A phenylalanine on a strand is the only aromatic residue in this binding site, which is otherwise made largely of small, aliphatic and acidic residues. It belongs to our target, a PTS EIIB type-1 domain-containing protein from Sanguibacter, and the binder is an antibody Fv. The structures here are computed models, so every effect on binding is a prediction rather than a measurement.

Target sequence: MGVDESVSVSEDAGVGVGESEGVTSIAAAVEVLSAVGGAANVVRLTRCWSRLRFVLADPACADLEILGRLRTVAVVVFQGGELQVALSQGLVEVFEALRLQLTSSAGD

Starting design: VH: EVQLVESGGGLVQPKGSLKLSCAASGFTFSLKSMNWVRQAPGKGLEWVARIDPELFGGVTYYADSVKDRFTISRDDSQSMLYLQMNNLKTEDTAMYYCVRNPHKYWGQGTSVTVSS VL: DIQMTQSPASLSASVGETVTITCRASGNVRGLLAWFQQKQGKSPQLLVYNANILADGVPSRFSGSGSGTQYSLKINSLQPEDFGSYYCQHRRGLPYTFGGGTKLEIK

The two are predicted to dock like this:
Amino acid sequence: MGVDESVSVSEDAGVGVGESEGVTSIAAAVEVLSAVGGAANVVRLTRCWSRLRFVLADPACADLEILGRLRTVAVVVFQGGELQVALSQGLVEVFEALRLQLTSSAGD
Amino acid sequence: EVQLVESGGGLVQPKGSLKLSCAASGFTFSLKSMNWVRQAPGKGLEWVARIDPELFGGVTYYADSVKDRFTISRDDSQSMLYLQMNNLKTEDTAMYYCVRNPHKYWGQGTSVTVSS
Amino acid sequence: DIQMTQSPASLSASVGETVTITCRASGNVRGLLAWFQQKQGKSPQLLVYNANILADGVPSRFSGSGSGTQYSLKINSLQPEDFGSYYCQHRRGLPYTFGGGTKLEIK
């Protein structure tokens, strides 16, 4: 049945409700996006291995302290004009959640 | 609690020098880009200079109005931000604010008056 | 360099009114635009960043909007504590430039 889809209201009510990996990846993406200065600050997002690779409009608007403290973030590096964020796990899921948020914000 | 406390302002004659300080606490200073922003009496806000954290190469940036006269620097071990101001002009008269990127946290300012 | 043209320079309004302040950028700032409130004798305080995101603790009667080169700050149901000066600032690289300010006074 289509009931396996969680109702969006219940997602707001409980972290980890039902499919905790999906909620965790969305939550991680929200936190990472806020810490890099929001969707408007992201010029380009790519990935490789375990790293998210951000080209930012202004790297100084990223909050490196908050970013480095996020549970899902293992390492933060700035090199080659990119802010690179190594995730401890769930790279693909977090990357896709970020990409959806970036597409939504840009289209609005 | 994030705190930024400026000091070192005062009255100085044209072509004189002054060094401003900003003591920072309540956050990891070495990870933040730091700025000076000024406001002339009765006027608007003007960004003056930025210094990046070492992770971003420690690069300094200046508004055209202060290039070659002002030097921004930092001491991460003391959590201090500095602005060395040389060859001061009357148009440098302003309240000077220490500001942490992304410009959410502002000090209360230190006043600089450049007057004969 | 991107210049910010803010209007109006001053505005008189009564408690309970709705006001709108605008900023025009001389180039596309990609929504990297902030609004600040400055009360007499105090430091500026961040109200809005990224064009439309309220800073923590800012009342919901404040809202930002706009894209590209045109941006607005709207204040619904003005309260006595809202009087003061307002500035926009772009953050699409350096220099960070501010609008000329809007002084909001009680009528």

H: and L: mark the binder's heavy and light chains, and target residues have no prefix. Numbering runs sequentially along each chain and follows no antibody scheme.

At the start, the phenylalanine, F78, meets H:F56 of CDR-H2. Among the acidic residues, D58 pairs with H:R50, while D63 and E65 pair with H:K32. CDR-L1 and CDR-L2 cover the stretch from G37 to V42. Each step applies mutations chosen by a script to the best design so far and is compared with that design.

Step 1 is H:N101→H, and predicted binding is much weaker. The asparagine, in CDR-H3, rests against A60 and hydrogen bonds to its backbone. Histidine touches A60 and C61 but bonds to D58 instead. The ring may be too bulky here, or the new bond a poor substitute for the old one, and the mutation is dropped.

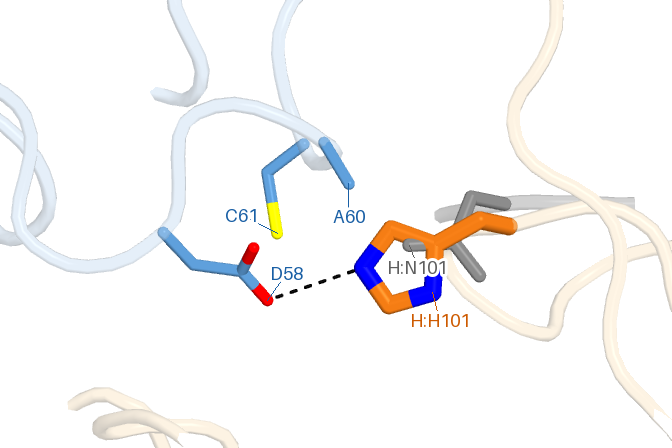
H:N101→H beside D58, A60 and C61, with the old side chain in gray, the new one in orange and target residues in blue. Dashes in these pictures mark polar contacts in a single prediction; the text follows the consensus of the predictions, so the two can differ.

Step 2, L:Y96→Q, ranks far lower. This CDR-L3 tyrosine lies against D58 and hydrogen bonds to it. Glutamine is shorter and more flexible, so losing the ring's support may matter, but the model cannot place this variant reliably on the target. The starting design stays.

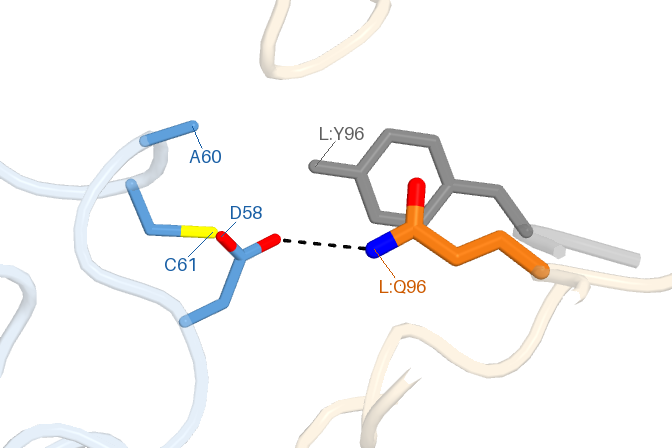
L:Y96→Q with D58, A60 and C61.

Step 3 combines H:L31→T + H:D52→S and comes out far behind in the prediction. The CDR-H1 leucine leans on L64 and E65, whereas the CDR-H2 aspartate only grazes A60. Threonine offers less nonpolar surface than leucine, but with two changes and no dependable structure, neither can be singled out. Both are discarded.

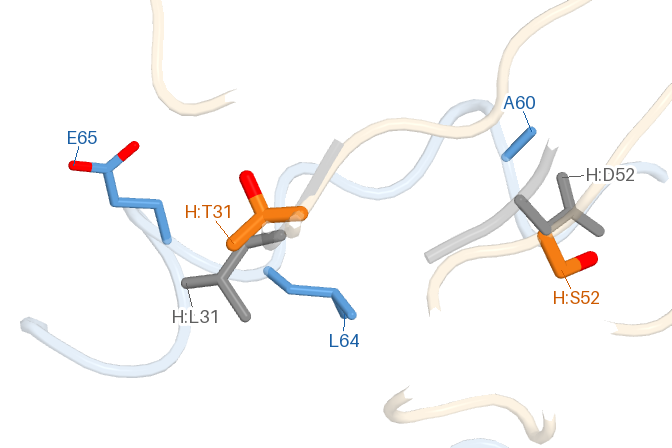
H:L31→T + H:D52→S near A60, L64 and E65.

In step 4, L:L32→V is predicted to destabilize the complex greatly. The leucine, in CDR-L1, sits against the helical residues A40 and N41. Valine is also hydrophobic, but it is shorter and branches closer to the backbone. It may fail to reach the helix, though the variant's placement is too uncertain to tell. Leucine remains.

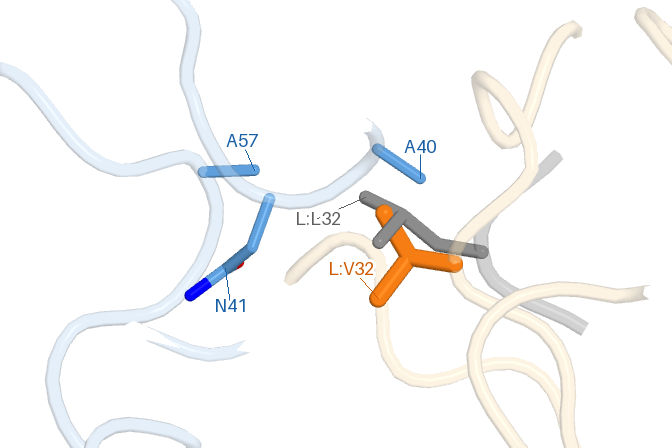
L:L32→V alongside A40, N41 and A57.

Step 5 tries H:F27→Y + L:L32→K + L:Y96→W, and predicted binding is sharply reduced. H:F27 in CDR-H1 only brushes E65, but the other mutations put a charge where leucine meets A40 and N41, and a larger ring where tyrosine bonds to D58. Either could be disruptive. No trustworthy binding geometry emerges to identify the cause, and none of the three is kept.

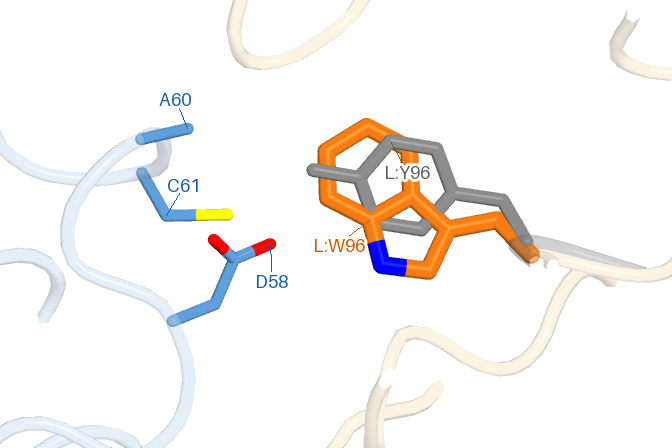
L:Y96→W laid onto the earlier design's pose, with D58, A60 and C61.

With step 6, H:L55→F + L:Y96→Q, predicted binding is improved. The CDR-H2 leucine touches only L64, while phenylalanine also reaches V76, V77, F78 and L83, filling out a hydrophobic patch between helix and strands. L:Q96 keeps a hydrogen bond to D58 without the tyrosine's packing. Elsewhere, H:K32 loses its salt bridge to E65, and H:S33 and H:R50 ease away from A60.

Since L:Y96→Q alone ranks far lower in step 2, the gain points to H:F55, probably because it buries more nonpolar surface. Both mutations enter the best design so far.

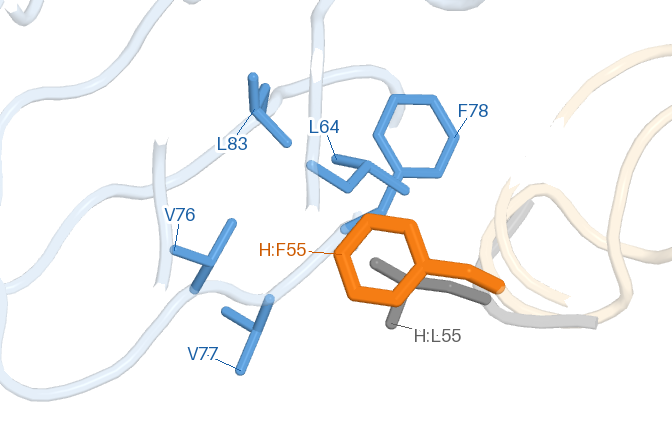
H:L55→F with L64, V76, V77, F78 and L83.

Step 7, H:F56→L + L:R30→K, ranks lower. Leucine keeps P59 and F78 but trades L64 for A60, and its neighbor H:F55 loses V76, V77 and L83. In CDR-L1, arginine's hydrogen bonds to the backbone of A40 and V42 give way to a faint lysine contact with A40. H:N101 and H:P102 settle closer to A60 and C61, apparently too little to offset these losses, so the pair is set aside.

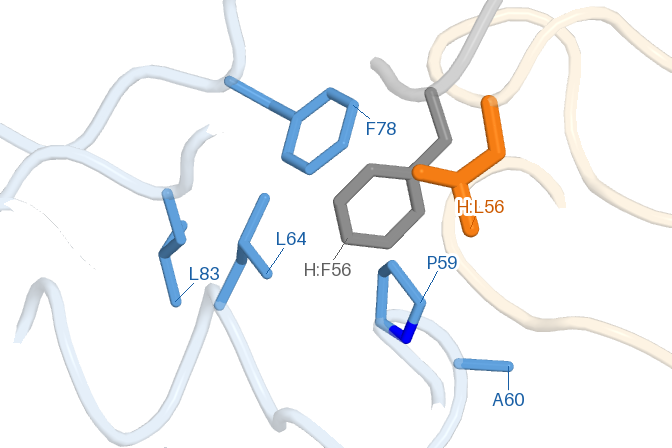
H:F56→L among P59, A60, L64, F78 and L83.

Step 8 makes H:L31→Y + H:N101→R, and predicted binding is weaker. Leucine by now touches only E65, and tyrosine adds L64. Arginine turns a marginal contact with D58 and A60 into a salt bridge with D58. These apparent gains do not explain the result, although L:R30 does lose its bond to the A40 backbone. Neither mutation carries forward.

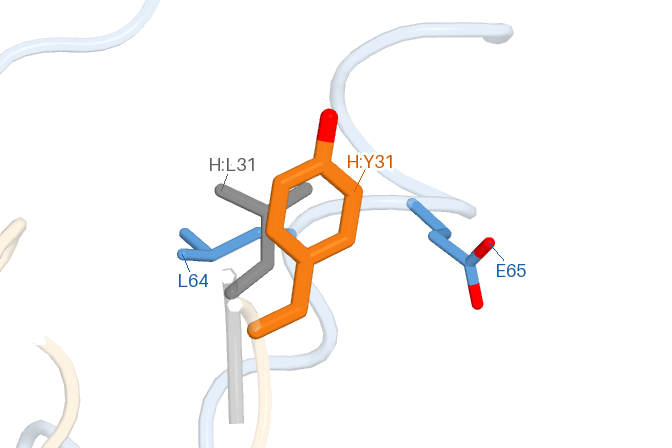
H:L31→Y next to L64 and E65.

Step 9, H:P102→M + L:R30→V + L:G31→M, falls far behind in the prediction. The CDR-H3 proline and CDR-L1 glycine lightly touch C61 and A40 respectively, and neither methionine finds a lasting partner. Valine cannot reproduce arginine's hydrogen bonds to A40 and V42. That loss is a plausible cause, though replacing proline and glycine may also alter the loops' shapes. The step 6 design stands.

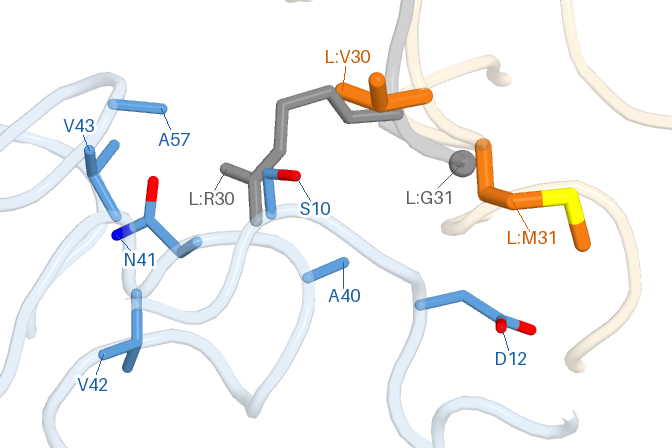
L:R30→V + L:G31→M with target residues including A40, N41, V42 and V43.

In step 10, H:H103→F is predicted to stabilize the complex. Neither side chain at this CDR-H3 position makes sustained contact with the target, yet nearby H:N101 regains its hydrogen bond to the A60 backbone. The effect is presumably indirect, with phenylalanine helping to position the loop. This variant becomes the best design so far.

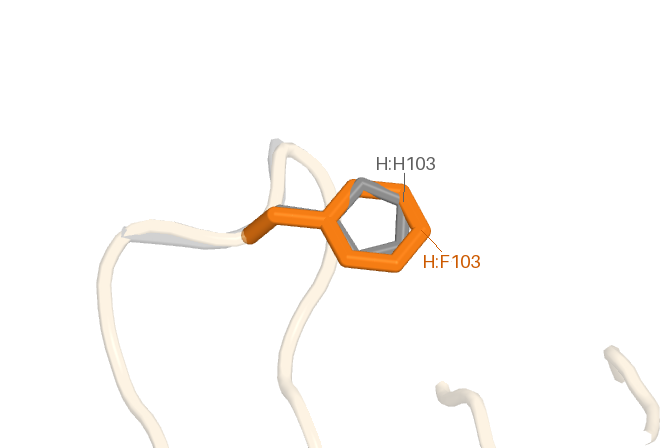
H:H103→F, with no target residue close enough to be drawn.

Step 11 is H:F55→Y, which ranks far lower. Tyrosine still lies against L64, V77 and F78 and adds hydrogen bonds to the backbone of V76 and F78, but it loses the packing with V76 and L83. Burying a hydroxyl means stripping away its water, and the new bonds probably fail to repay both that cost and the poorer fit. Phenylalanine stays.

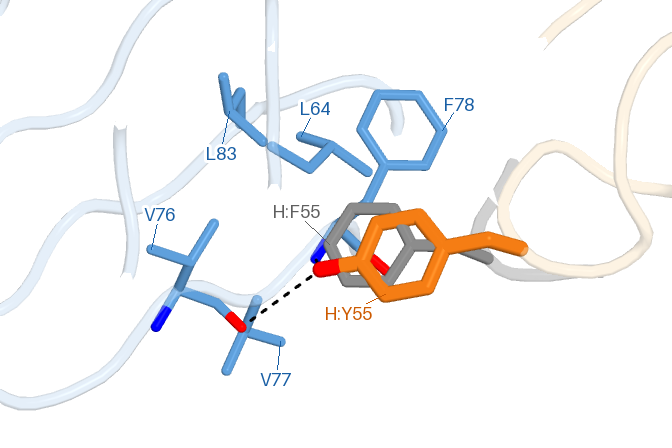
H:F55→Y against L64, V76, V77, F78 and L83.

After step 12, L:R30→Y, predicted binding is much reduced. The hydrogen bonds to the backbone of A40 and V42 disappear, and tyrosine merely skims A40. This single mutation supports what steps 7 and 9 suggest: arginine's long, forked hydrogen bond donor seems especially suited to this stretch of backbone. L:R30 is retained.

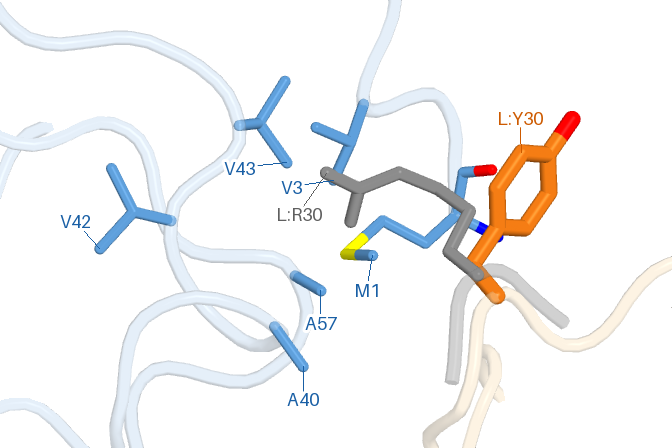
L:R30→Y with target residues including A40, V42, V43 and A57.

Step 13 brings H:K32→R + H:N101→S + L:G31→K and comes out ahead in the prediction. In CDR-H1, arginine preserves the salt bridge to D63 and also lies against that residue. Serine fits against A60 in place of asparagine's hydrogen bond to the backbone. L:K31 keeps glycine's slight contact with A40 and adds equally slight ones with S105 and D108. A closer fit at D63 or more positive charge near an acidic target could help, but the contributions cannot be separated. All three are carried forward.

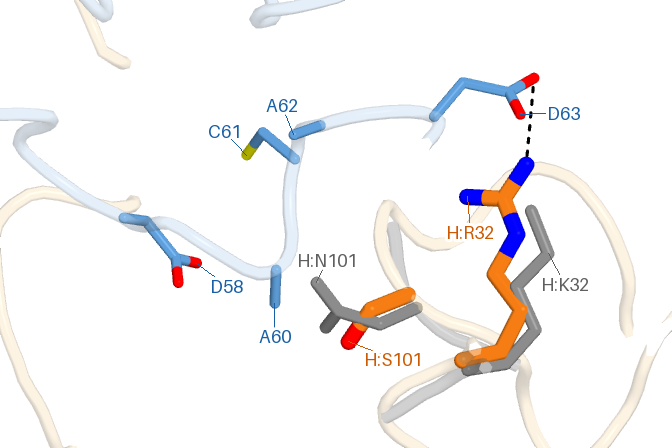
H:K32→R + H:N101→S with D58, A60, C61, A62 and D63.

Step 14, H:R32→S + H:F55→E, is predicted to destabilize the complex severely. Serine gives up D63. Glutamate touches F78 and bonds to its backbone, but abandons the rest of the hydrophobic patch, where a charge is probably unwelcome. A new salt bridge from H:R100 to D63 and a bond from the H:T28 backbone to E65 do not rescue the variant, and it is dropped.

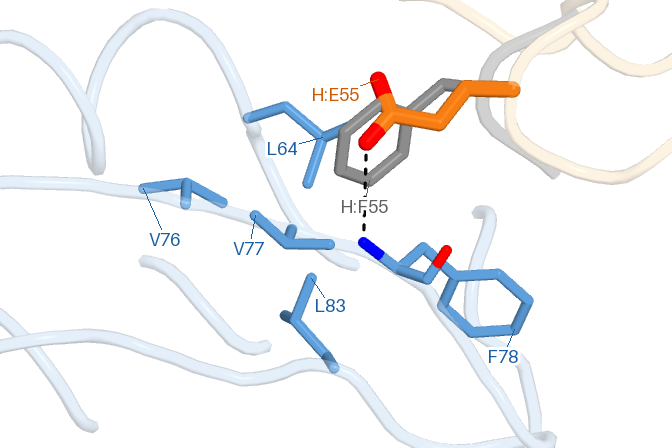
H:F55→E beside L64, V76, V77, F78 and L83.

For step 15, H:L31→E + H:F56→Y, predicted binding is far weaker. The first mutation replaces a leucine touching E65 with a like charge. The second adds a hydroxyl to the ring that meets P59, L64 and F78. Repulsion and a buried polar group are reasonable suspects, but the modelled arrangement is too unsure to confirm either. The best design so far is unchanged.

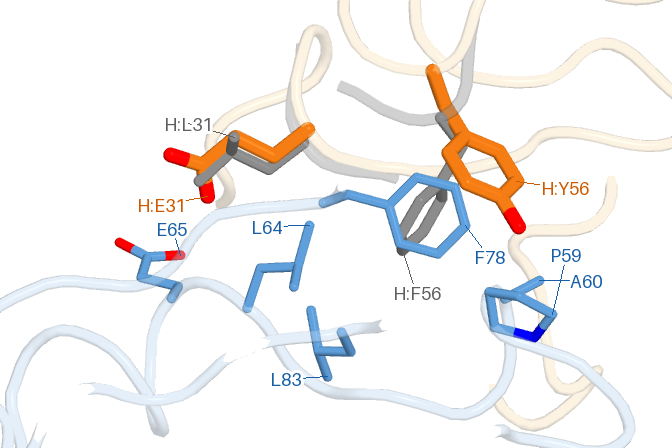
H:L31→E + H:F56→Y laid onto the earlier design's pose, with P59, L64, E65 and F78 among the residues drawn.

Step 16, H:R32→Q + H:R50→K, ranks lower. Neutral glutamine loses the salt bridge and hardly reaches D63, while lysine in CDR-H2 maintains the bridge to D58. The H:T28 backbone gains a bond to E65. The missing charge pair at D63 is the likeliest explanation, though the lysine may share the blame, and neither mutation is kept.

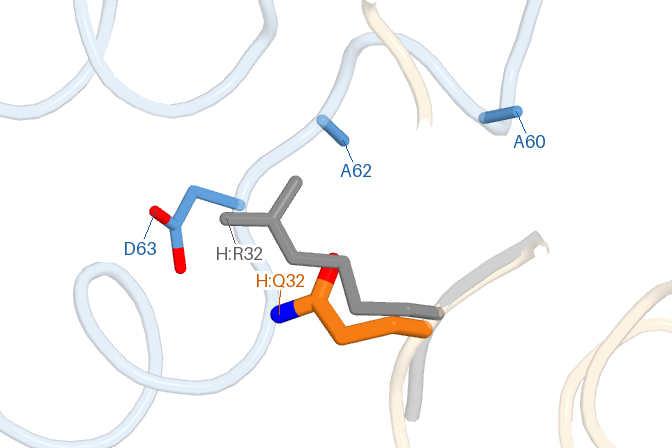
H:R32→Q near A60, A62 and D63.

The best design overall is the one from step 13, which ranks far higher than the start and has a confidently predicted interface. It carries H:K32→R + H:L55→F + H:N101→S + H:H103→F + L:G31→K + L:Y96→Q.

Final design: VH: EVQLVESGGGLVQPKGSLKLSCAASGFTFSLRSMNWVRQAPGKGLEWVARIDPEFFGGVTYYADSVKDRFTISRDDSQSMLYLQMNNLKTEDTAMYYCVRSPFKYWGQGTSVTVSS VL: DIQMTQSPASLSASVGETVTITCRASGNVRKLLAWFQQKQGKSPQLLVYNANILADGVPSRFSGSGSGTQYSLKINSLQPEDFGSYYCQHRRGLPQTFGGGTKLEIK

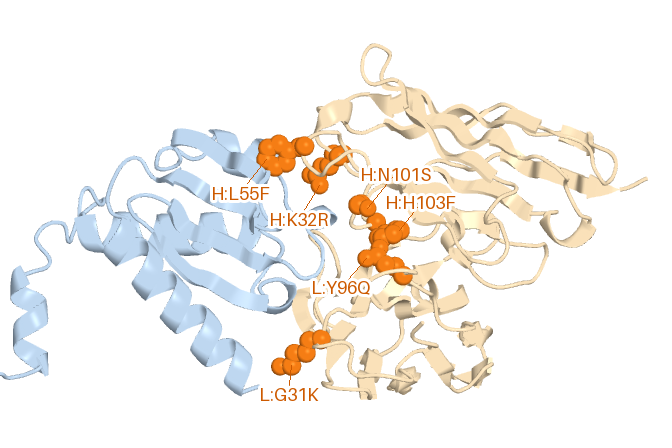
The whole final complex, with the target in pale blue, the binder in pale orange and the side chains that differ from the start as orange spheres.

Against this target, the predictions favor nonpolar aromatic rings on the patch around L64 and F78, with H:F55 reaching V76, V77 and L83 and H:F56 covering P59. They favor positive partners for the loop aspartates, H:R32 for D63 and H:R50 for D58, with L:Q96 donating a further hydrogen bond to D58. Around A40, they prefer L:R30 to bond to the backbone and L:L32 to lie against the helix. In CDR-H3, a compact asparagine or serine at H:101 appears to suit A60, and H:F103 helps without a steady contact of its own.

The models argue against a hydroxyl or a charge at H:55, bulky residues at H:101, shortening L:L32 and replacing L:R30. Less directly, since the evidence comes from paired mutations, they also disfavor a neutral residue at H:32 and an acid facing E65. Above all, avoid buying a new polar contact at the price of hydrophobic fit or an existing bond to the target's backbone.